User: My target is an ImmA/IrrE family metallo-endopeptidase from Phycisphaerae: MKTSYAVRVKRWRRSMSGCAWRTDYESGRSINWIEAPMPRTPISLAIFLHEVGHHAVGFQRYKRRCEEEYHVWLWAIEKMRELGIEPDERVLRRFDLSMRYAVGKALRRGVKNLPESLMQFAPPEAASPEAASPAA

My starting antibody Fv is: VH: EVQLVQSGAEVKKPGESLKISCKGSGYISLFDAIGWVRQMPGKGLEWMGIIFFSFDFIRYSPSFQGQVTISADKSITTAYLQWSSLKASDTAMYYCARRIDDSGSAGFHWGQGTLVTVSS VL: DIVMTQTPLSSPVTLGQPASISCRSSQSLVSILGKTRLYWLQQRPGQPPRLLIYEASNRFSGVPDRFSGSGAGTDFTLKISRVEAEDVGVYYCMQNLQMPLTFGGGTKVEIK

In silico complex, binder last:
């Protein structure tokens, strides 16, 4: 059968937020769940697709959470354009803020050697080691 | 094997309204959608627009925006294409096309077509 | 809009001989995630279009293996290795990278 994400919506949220998770049953059956806003605007569509994207990309594909988030956002943006909806300023801002949060969290937890594609989202001090330069 | 059934051929006069239908079967998946395609006599295929069953997204090709109305009734898995005032230039075959899967990877299944003839 | 250009417009072919159809897009059809969003459709006389090839080179379920697709980026080819009577019709390429979906002008395959 052709690709189906087998995604089900547990609950439509009133807020611009979401989550994605998977339930595995003893029968061997799995259900891919999301919670997301109903897609009615570019921003609500982007958040909805972001949660679907976790299932489309796969939860174990990348070692780091920030890497997963990045690829999930790339997938979501591609899907928006495939569906005829250009990501607007709110969508691009949400992408940027989400990535700055995810990368910042990874760096504070001591993650090293992030790809350049992710380092573009790092806080200024983390992106430049100059912030801690000695006075010598 | 046809999974989409379109309404029958129509013969109309300019100025009349018309609503044609495309009925699908089976389970409605999250990204399930029906698009509409025009084929003018002896011509190629033109994308008109698409509607998604699971949420309120309708997208028109720019040349068809404001010229037709696309709508759906999820409860019977049916999409509609509608004109408020037909023109002779609307004479064409109209196909519906249903997304094969949620990824969009495999493209579309096609309906049998509805011939619309508009003449004085 | 992405412009899709097909050649030839007509391909008369002797039964049992090969046919080759070209399609060029006005821009790359490779998506951000590396998928080639090019599709081939067959429209037999008096029938609706049907999917033959998805994502440039993959035969859809039930399509005979005499049909093959190739190409990348902007240049694509559909080949029929041995044309049969049932292959008469018009073949379209289509892009599914971005809306609006756009089609090539079609190539009519006929038995001469």
């Amino acid at each position: 059968m052709k690709t189906s994400y087998a995604v089900r919506v547990k609950r439509w949220r009133r807020s611009m937020s979401g989550c994605a998770w998977r339930t595995d049953y003893e029968s061997g059956r799995s259900i891919n769940w999301i919670e997301a806003p109903m897609p009615r605007t570019p921003i609500s569509l982007a958040i909805f697709l972001h949660e679907v994207g976790h299932h489309a990309v796969g939860f174990q594909r990348y070692k780091r959470r920030c890497e997963e988030e990045y690829h999930v956002w790339l997938w979501a943006i591609e899907k928006m354009r495939e569906l005829g909806i250009e990501p607007d300023e709110r969508v691009l801002r949400r992408f940027d803020l989400s990535m700055r949060y995810a990368v910042g969290k990874a760096l504070r937890r001591g993650v090293k050697n992030l790809p350049e594609s992710l380092m573009q989202f790092a806080p200024p001090e983390a992106a430049s080691p100059e912030a801690a330069s000695p006075a010598a | 094997e046809v999974q989409l059934v379109q309404s029958g051929a129509e013969v109309k006069k300019p100025g009349e309204s018309l609503k044609i239908s495309c009925k699908g079967s089976g389970y409605i998946s999250l990204f399930d959608a029906i698009g509409w395609v025009r084929q003018m006599p002896g011509k190629g295929l033109e994308w008109m627009g698409i509607i998604f069953f699971s949420f309120d997204f309708i997208r028109y090709s720019p040349s068809f925006q404001g010229q037709v109305t696309i709508s759906a009734d999820k409860s019977i898995t049916t999409a509609y294409l509608q004109w408020s005032s037909l023109k002779a230039s609307d004479t064409a075959m109209y196909y519906c096309a249903r997304r094969i899967d949620d990824s969009g990877s495999a493209g579309f299944h096609w309906g049998q077509g509805t011939l619309v003839t508009v003449s004085s | 809009d992405i412009v899709m250009t097909q050649t030839p417009l007509s391909s008369p072919v002797t039964l049992g001989q090969p046919a080759s159809i070209s399609c060029r897009s006005s821009q790359s059809l490779v998506s951000i995630l590396g998928k080639t969003r090019l599709y081939w459709l067959q429209q037999r006389p008096g029938q609706p279009p049907r999917l033959l090839i998805y994502e440039a080179s993959n035969r859809f379920s039930g399509v005979p293996d005499r049909f093959s697709g190739s190409g990348a980026g902007t240049d694509f080819t559909l080949k029929i290795s041995r044309v049969e009577a049932e292959d008469v019709g018009v073949y379209y390429c289509m892009q599914n990278l971005q809306m609006p979906l756009t089609f090539g002008g079609g190539t009519k395959v006929e038995i001469k």

How does it sit?

Expert: Every structure and binding outcome here comes from computation, not experiment. Numbering is sequential along each chain.

Heavy Leu30, Phe31, Phe52, Phe55 and Phe57 cover a hydrophobic target patch that includes Leu45, Phe48, Leu49, Val52, Leu83 and Ile85. Light Ile32 and Leu33 rest on the target helix around Leu74. Along that helix, light Arg37 forms salt bridges with Glu78 and Glu82, and heavy Arg99 with Glu82.

User: Is it true, as my colleague thinks, that heavy I100Y + S103I is predicted to bind more poorly than the start?

Expert: Heavy Ile100 grazes target Lys2, while Ser103 lies against target Thr3 and hydrogen-bonds to Lys79 through its backbone. Yes, predicted binding is far weaker. The tyrosine finds no lasting partner, and the new isoleucine only brushes target Tyr5. Extra bulk may suit this loop poorly.

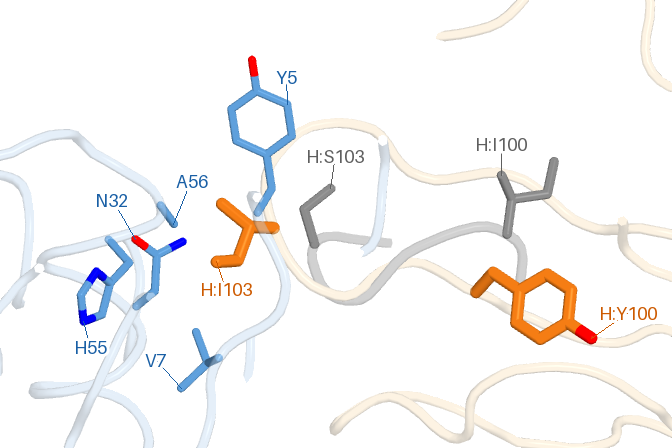
Heavy I100Y + S103I near target Tyr5, Val7 and His55, with old side chains gray, new ones orange and target residues blue. In every panel, a dashed line is a polar contact in that particular model; some don't hold up in repeat predictions, and the text doesn't count them.

User: Tell me whether heavy F57V + D101W affects binding.

Expert: Heavy Phe57 contacts target Pro39, Leu45 and Ile85, and heavy Asp101 meets target Lys2 and hydrogen-bonds to Thr3's backbone. It seems to: modelled binding weakens. Tryptophan reaches target Leu49, Lys79 and Leu83, but valine holds nothing, so the lost contacts probably outweigh the gains.

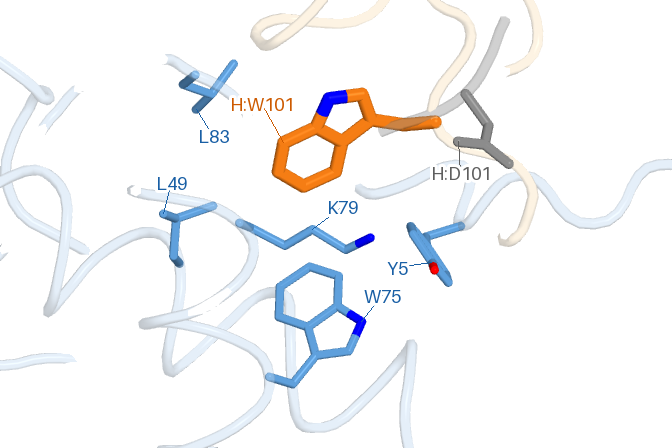
Heavy D101W with target Leu49, Lys79 and Leu83.

User: Is heavy D102S + light R37H something I'd regret ordering?

Expert: Heavy Asp102 touches target Tyr5 and pairs backbones with Thr3, while light Arg37 bridges the two target glutamates. Probably, as predicted binding gets far worse. No reliable pose emerges, so new contacts are unknown. A shorter, mostly neutral histidine would be unlikely to preserve both salt bridges.

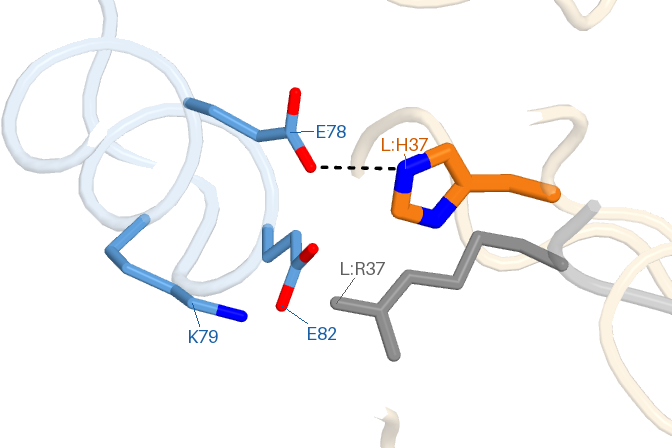
Light R37H with target Glu78, Lys79 and Glu82.

User: Is light L33I + F60I an upgrade?

Expert: Light Leu33 nestles against target Leu74, Trp75 and Glu78, and light Phe60 has no stable contact. No, a predicted downgrade. Light Ile33 loses Trp75 and the backbone hydrogen bond to Glu78. Branching nearer the backbone may fit less well, though this step cannot separate the edits.

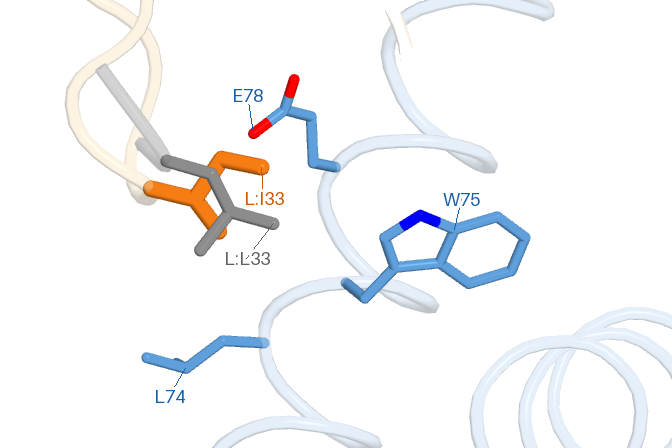
Light L33I with target Leu74, Trp75 and Glu78.

User: My colleague thinks predicted binding is poorer for heavy F57I + A106L than for the running best. Do you agree?

Expert: The running best is still the start, where heavy Phe57 meets target Pro39, Leu45 and Ile85, and heavy Ala106 has no regular partner. No, predicted binding is far stronger, and both edits carry forward.

The pose shifts. Heavy Ile57 sits on target Leu83 and Ile85, heavy Phe55 gains target Leu45 and Leu83, and heavy Phe31 trades target Phe48 and Val52 for Lys79. Heavy Leu106 makes no lasting contact. Repacking across the patch may explain the gain, but neither edit is tested alone.

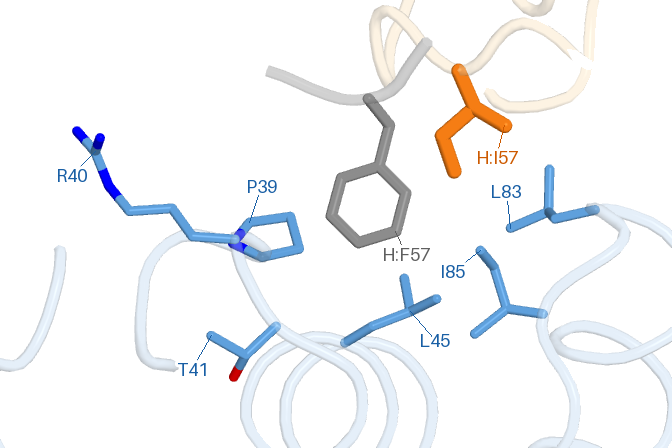
Heavy F57I with target Pro39, Leu45, Leu83 and Ile85.

User: Does heavy F52V + light I32N affect binding?

Expert: Heavy Phe52 leans on target Leu83. Light Ile32 covers target Leu74, Ile77 and Glu78, with a backbone hydrogen bond to the last. It seems to: predicted binding falls sharply. Valine still reaches Leu83, but asparagine only skims the helix, suggesting that a polar side chain is a poor substitute there.

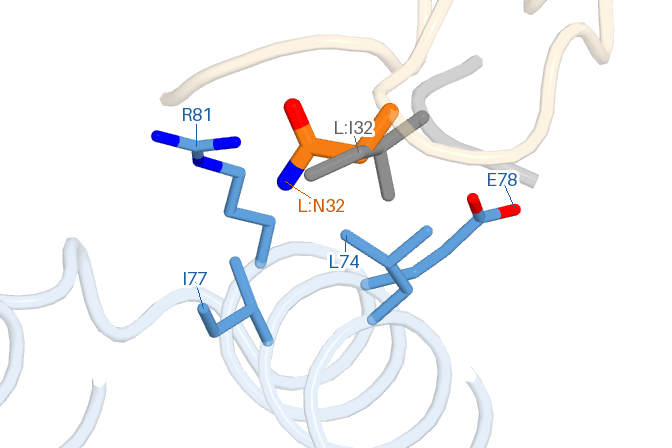
Light I32N with target Leu74, Ile77, Glu78 and Arg81.

User: Would I regret ordering heavy I57F + D102T?

Expert: Heavy Ile57 contacts target Leu83 and Ile85, while heavy Asp102 now has no consistent partner. Probably, since binding is expected to be far worse. Phenylalanine meets target Arg40, Thr41, Leu45 and Ile85, and threonine makes only glancing contacts. Heavy Phe31 loses target Lys79 and Leu83, so the larger ring may disturb packing elsewhere.

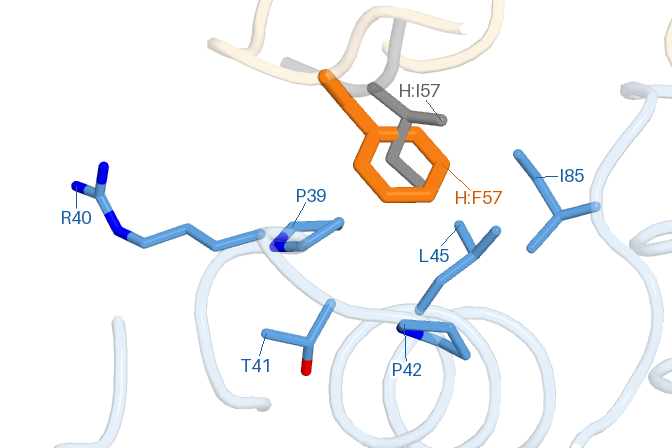
Heavy I57F with target Arg40, Thr41, Leu45 and Ile85.

User: Is heavy D102N + light L33I an upgrade?

Expert: Heavy Asp102 is unengaged, and light Leu33 holds target Leu74, Trp75 and Glu78. No, more of a predicted sidegrade, so the running best stays. Asparagine grazes target Lys2, and isoleucine again gives up Trp75 and the Glu78 hydrogen bond. The contacts don't explain why that is tolerated in this step.

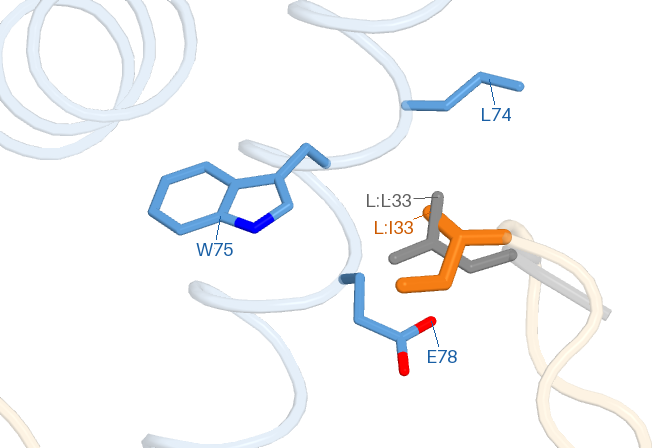
Light L33I beside target Leu74, Trp75 and Glu78.

User: Is heavy F53P + light L101Y predicted to bind more poorly than the running best, as my colleague thinks?

Expert: Neither heavy Phe53 nor light Leu101 keeps in contact with the target. No, it is predicted to bind more strongly, and both edits carry forward. Tyrosine just reaches target Glu82, while proline has no partner. Heavy Arg99 loses its like-charge encounter with target Lys79, which may help, but heavy Asp101 gains one with Glu82. The contacts leave the cause unclear.

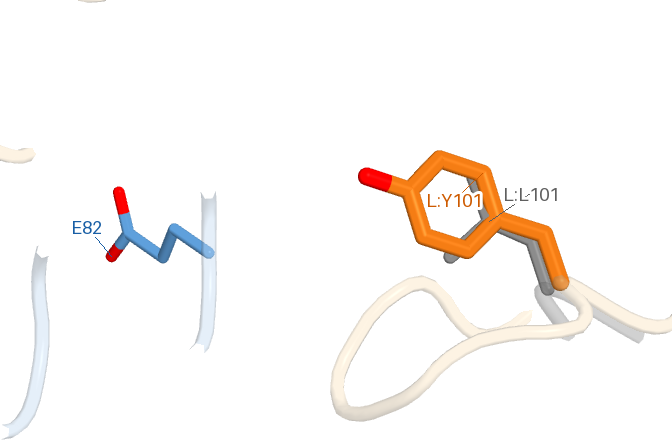
Light L101Y with target Glu82.

User: Tell me whether light I32P + L33I affects binding.

Expert: Together, light Ile32 and Leu33 cover target Leu74, Trp75, Ile77 and Glu78. It seems to: computed binding weakens. Both replacements touch only Glu78, and two salt bridges disappear, heavy Arg99 to target Glu82 and light Arg37 to Glu78. Proline lacks a backbone NH to donate, which may compound the lost packing.

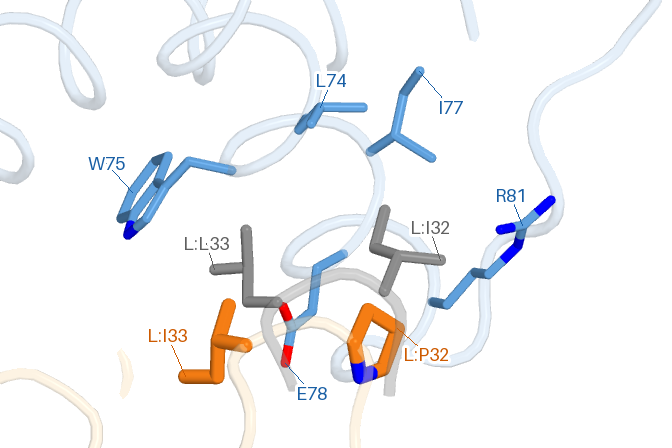
Light I32P + L33I with target Leu74, Trp75, Ile77 and Glu78.

User: Is heavy F31L + I57F an order I'd regret?

Expert: Heavy Phe31 spans target Tyr5, Leu49, Trp75, Lys79 and Leu83, and heavy Ile57 meets target Leu83 and Ile85. Probably, as predicted binding is far worse. The new phenylalanine keeps isoleucine's partners, but the pose shifts. Heavy Leu31 lands on target Phe48 and Val52, and heavy Phe55 loses target Leu45 and Leu83. This partly resembles the starting arrangement, which may be why it fares poorly.

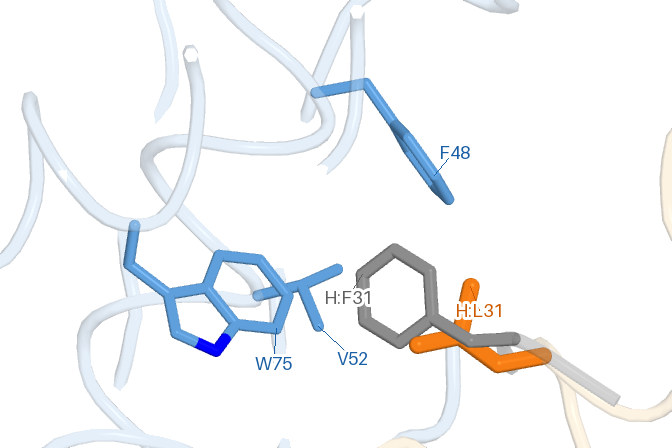
Heavy F31L with target Phe48, Val52 and Trp75.

User: Is heavy L106H + light S31K an upgrade?

Expert: Heavy Leu106 now brushes target Glu82, and light Ser31 hydrogen-bonds to target Glu78. No, a large predicted downgrade. Histidine finds no stable contact. Lysine gains a salt bridge to Glu82, but light Ile32 loses target Ile77, and the hydrogen bonds from light positions 31 and 33 to Glu78 vanish. The long side chain may unseat the loop despite its complementary charge.

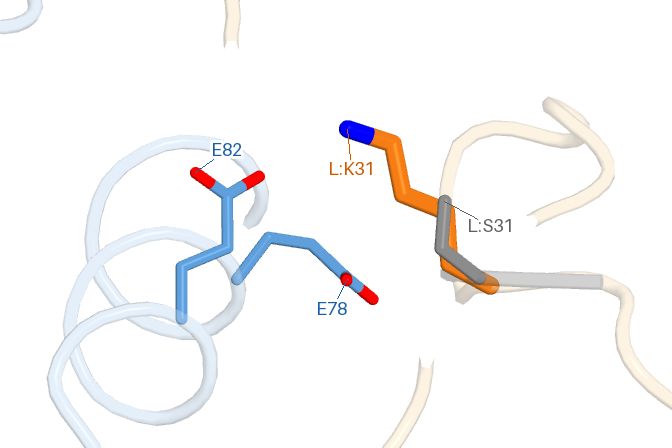
Light S31K with target Glu78 and Glu82.

User: My colleague expects poorer modelled binding from heavy F55Y + light M99Y than from the running best. What is your opinion?

Expert: Heavy Phe55 sits among target Leu45, Phe48, Leu49 and Leu83, and light Met99 rests on target Gly84. The prediction backs your colleague, by a wide margin. The variant cannot be placed with confidence. Burying a hydroxyl in that greasy patch could be costly, though the light edit may also be responsible.

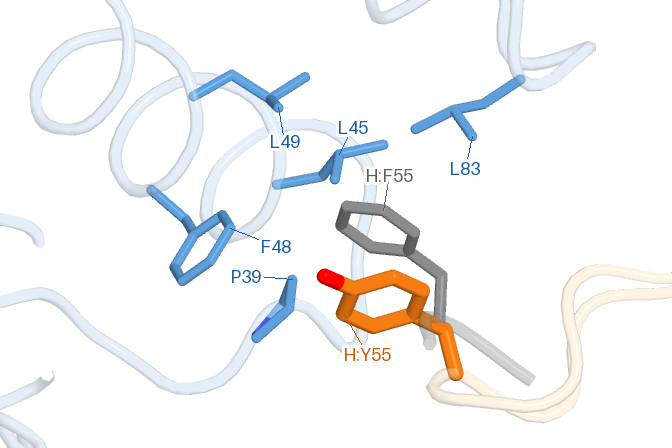
Heavy F55Y laid onto the earlier pose, with target Leu45, Phe48, Leu49 and Leu83.

User: Does heavy L30Q + light I32L affect binding?

Expert: Heavy Leu30 touches target Val52, and light Ile32 contacts target Leu74, Ile77 and Glu78. It doesn't appear to: predicted binding is comparable, and the running best stays. Glutamine skims target Thr3 and Phe48, and heavy Arg99 loses its salt bridge. The new leucine keeps Leu74, Ile77 and the backbone hydrogen bond to Glu78, which is probably enough.

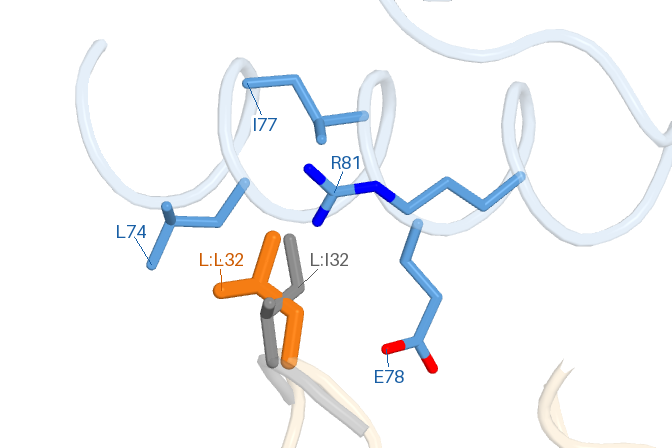
Light I32L with target Leu74, Ile77 and Glu78.

User: Which design comes out best overall?

Expert: The one with heavy F53P + F57I + A106L + light L101Y. It is predicted to bind far better than the start, and its interface is modelled with confidence.

Its sequence is: VH: EVQLVQSGAEVKKPGESLKISCKGSGYISLFDAIGWVRQMPGKGLEWMGIIFPSFDIIRYSPSFQGQVTISADKSITTAYLQWSSLKASDTAMYYCARRIDDSGSLGFHWGQGTLVTVSS VL: DIVMTQTPLSSPVTLGQPASISCRSSQSLVSILGKTRLYWLQQRPGQPPRLLIYEASNRFSGVPDRFSGSGAGTDFTLKISRVEAEDVGVYYCMQNLQMPYTFGGGTKVEIK

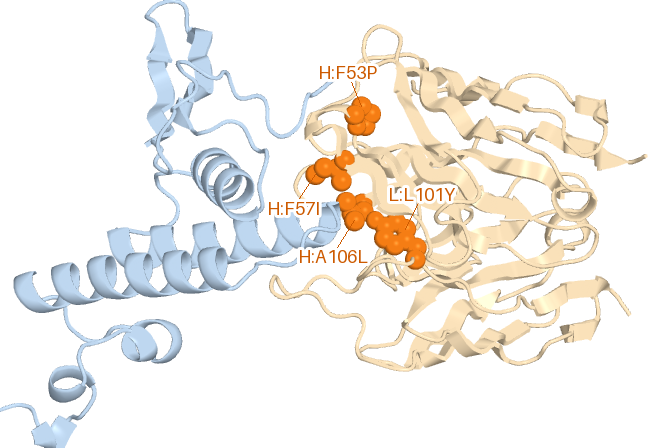
The whole final complex, with the target pale blue, the binder pale orange and side chains that differ from the start as orange spheres.

User: What does this target want from a binder?

Expert: On the hydrophobic patch around target Leu49 and Leu83, the predictions favor phenylalanine at heavy 31, 52 and 55, with isoleucine at heavy 57. Against the target helix from Leu74 to Glu78, they favor isoleucine or leucine at light 32 and, less firmly, leucine at light 33. Target Glu78 and Glu82 are well served by a small hydrogen-bonding serine at light 31 and arginines at light 37 and heavy 99. Heavy Asp101 complements target Lys79 and hydrogen-bonds to Tyr5.

The predictions also favor keeping heavy Pro53, heavy Leu106 and light Tyr101, although their roles are unclear. They disfavor variants with asparagine or proline at light 32, lysine at light 31, histidine at light 37, tyrosine at heavy 55, or added bulk at heavy 100 and 103. Because every step pairs two edits, each single-position preference remains an inference.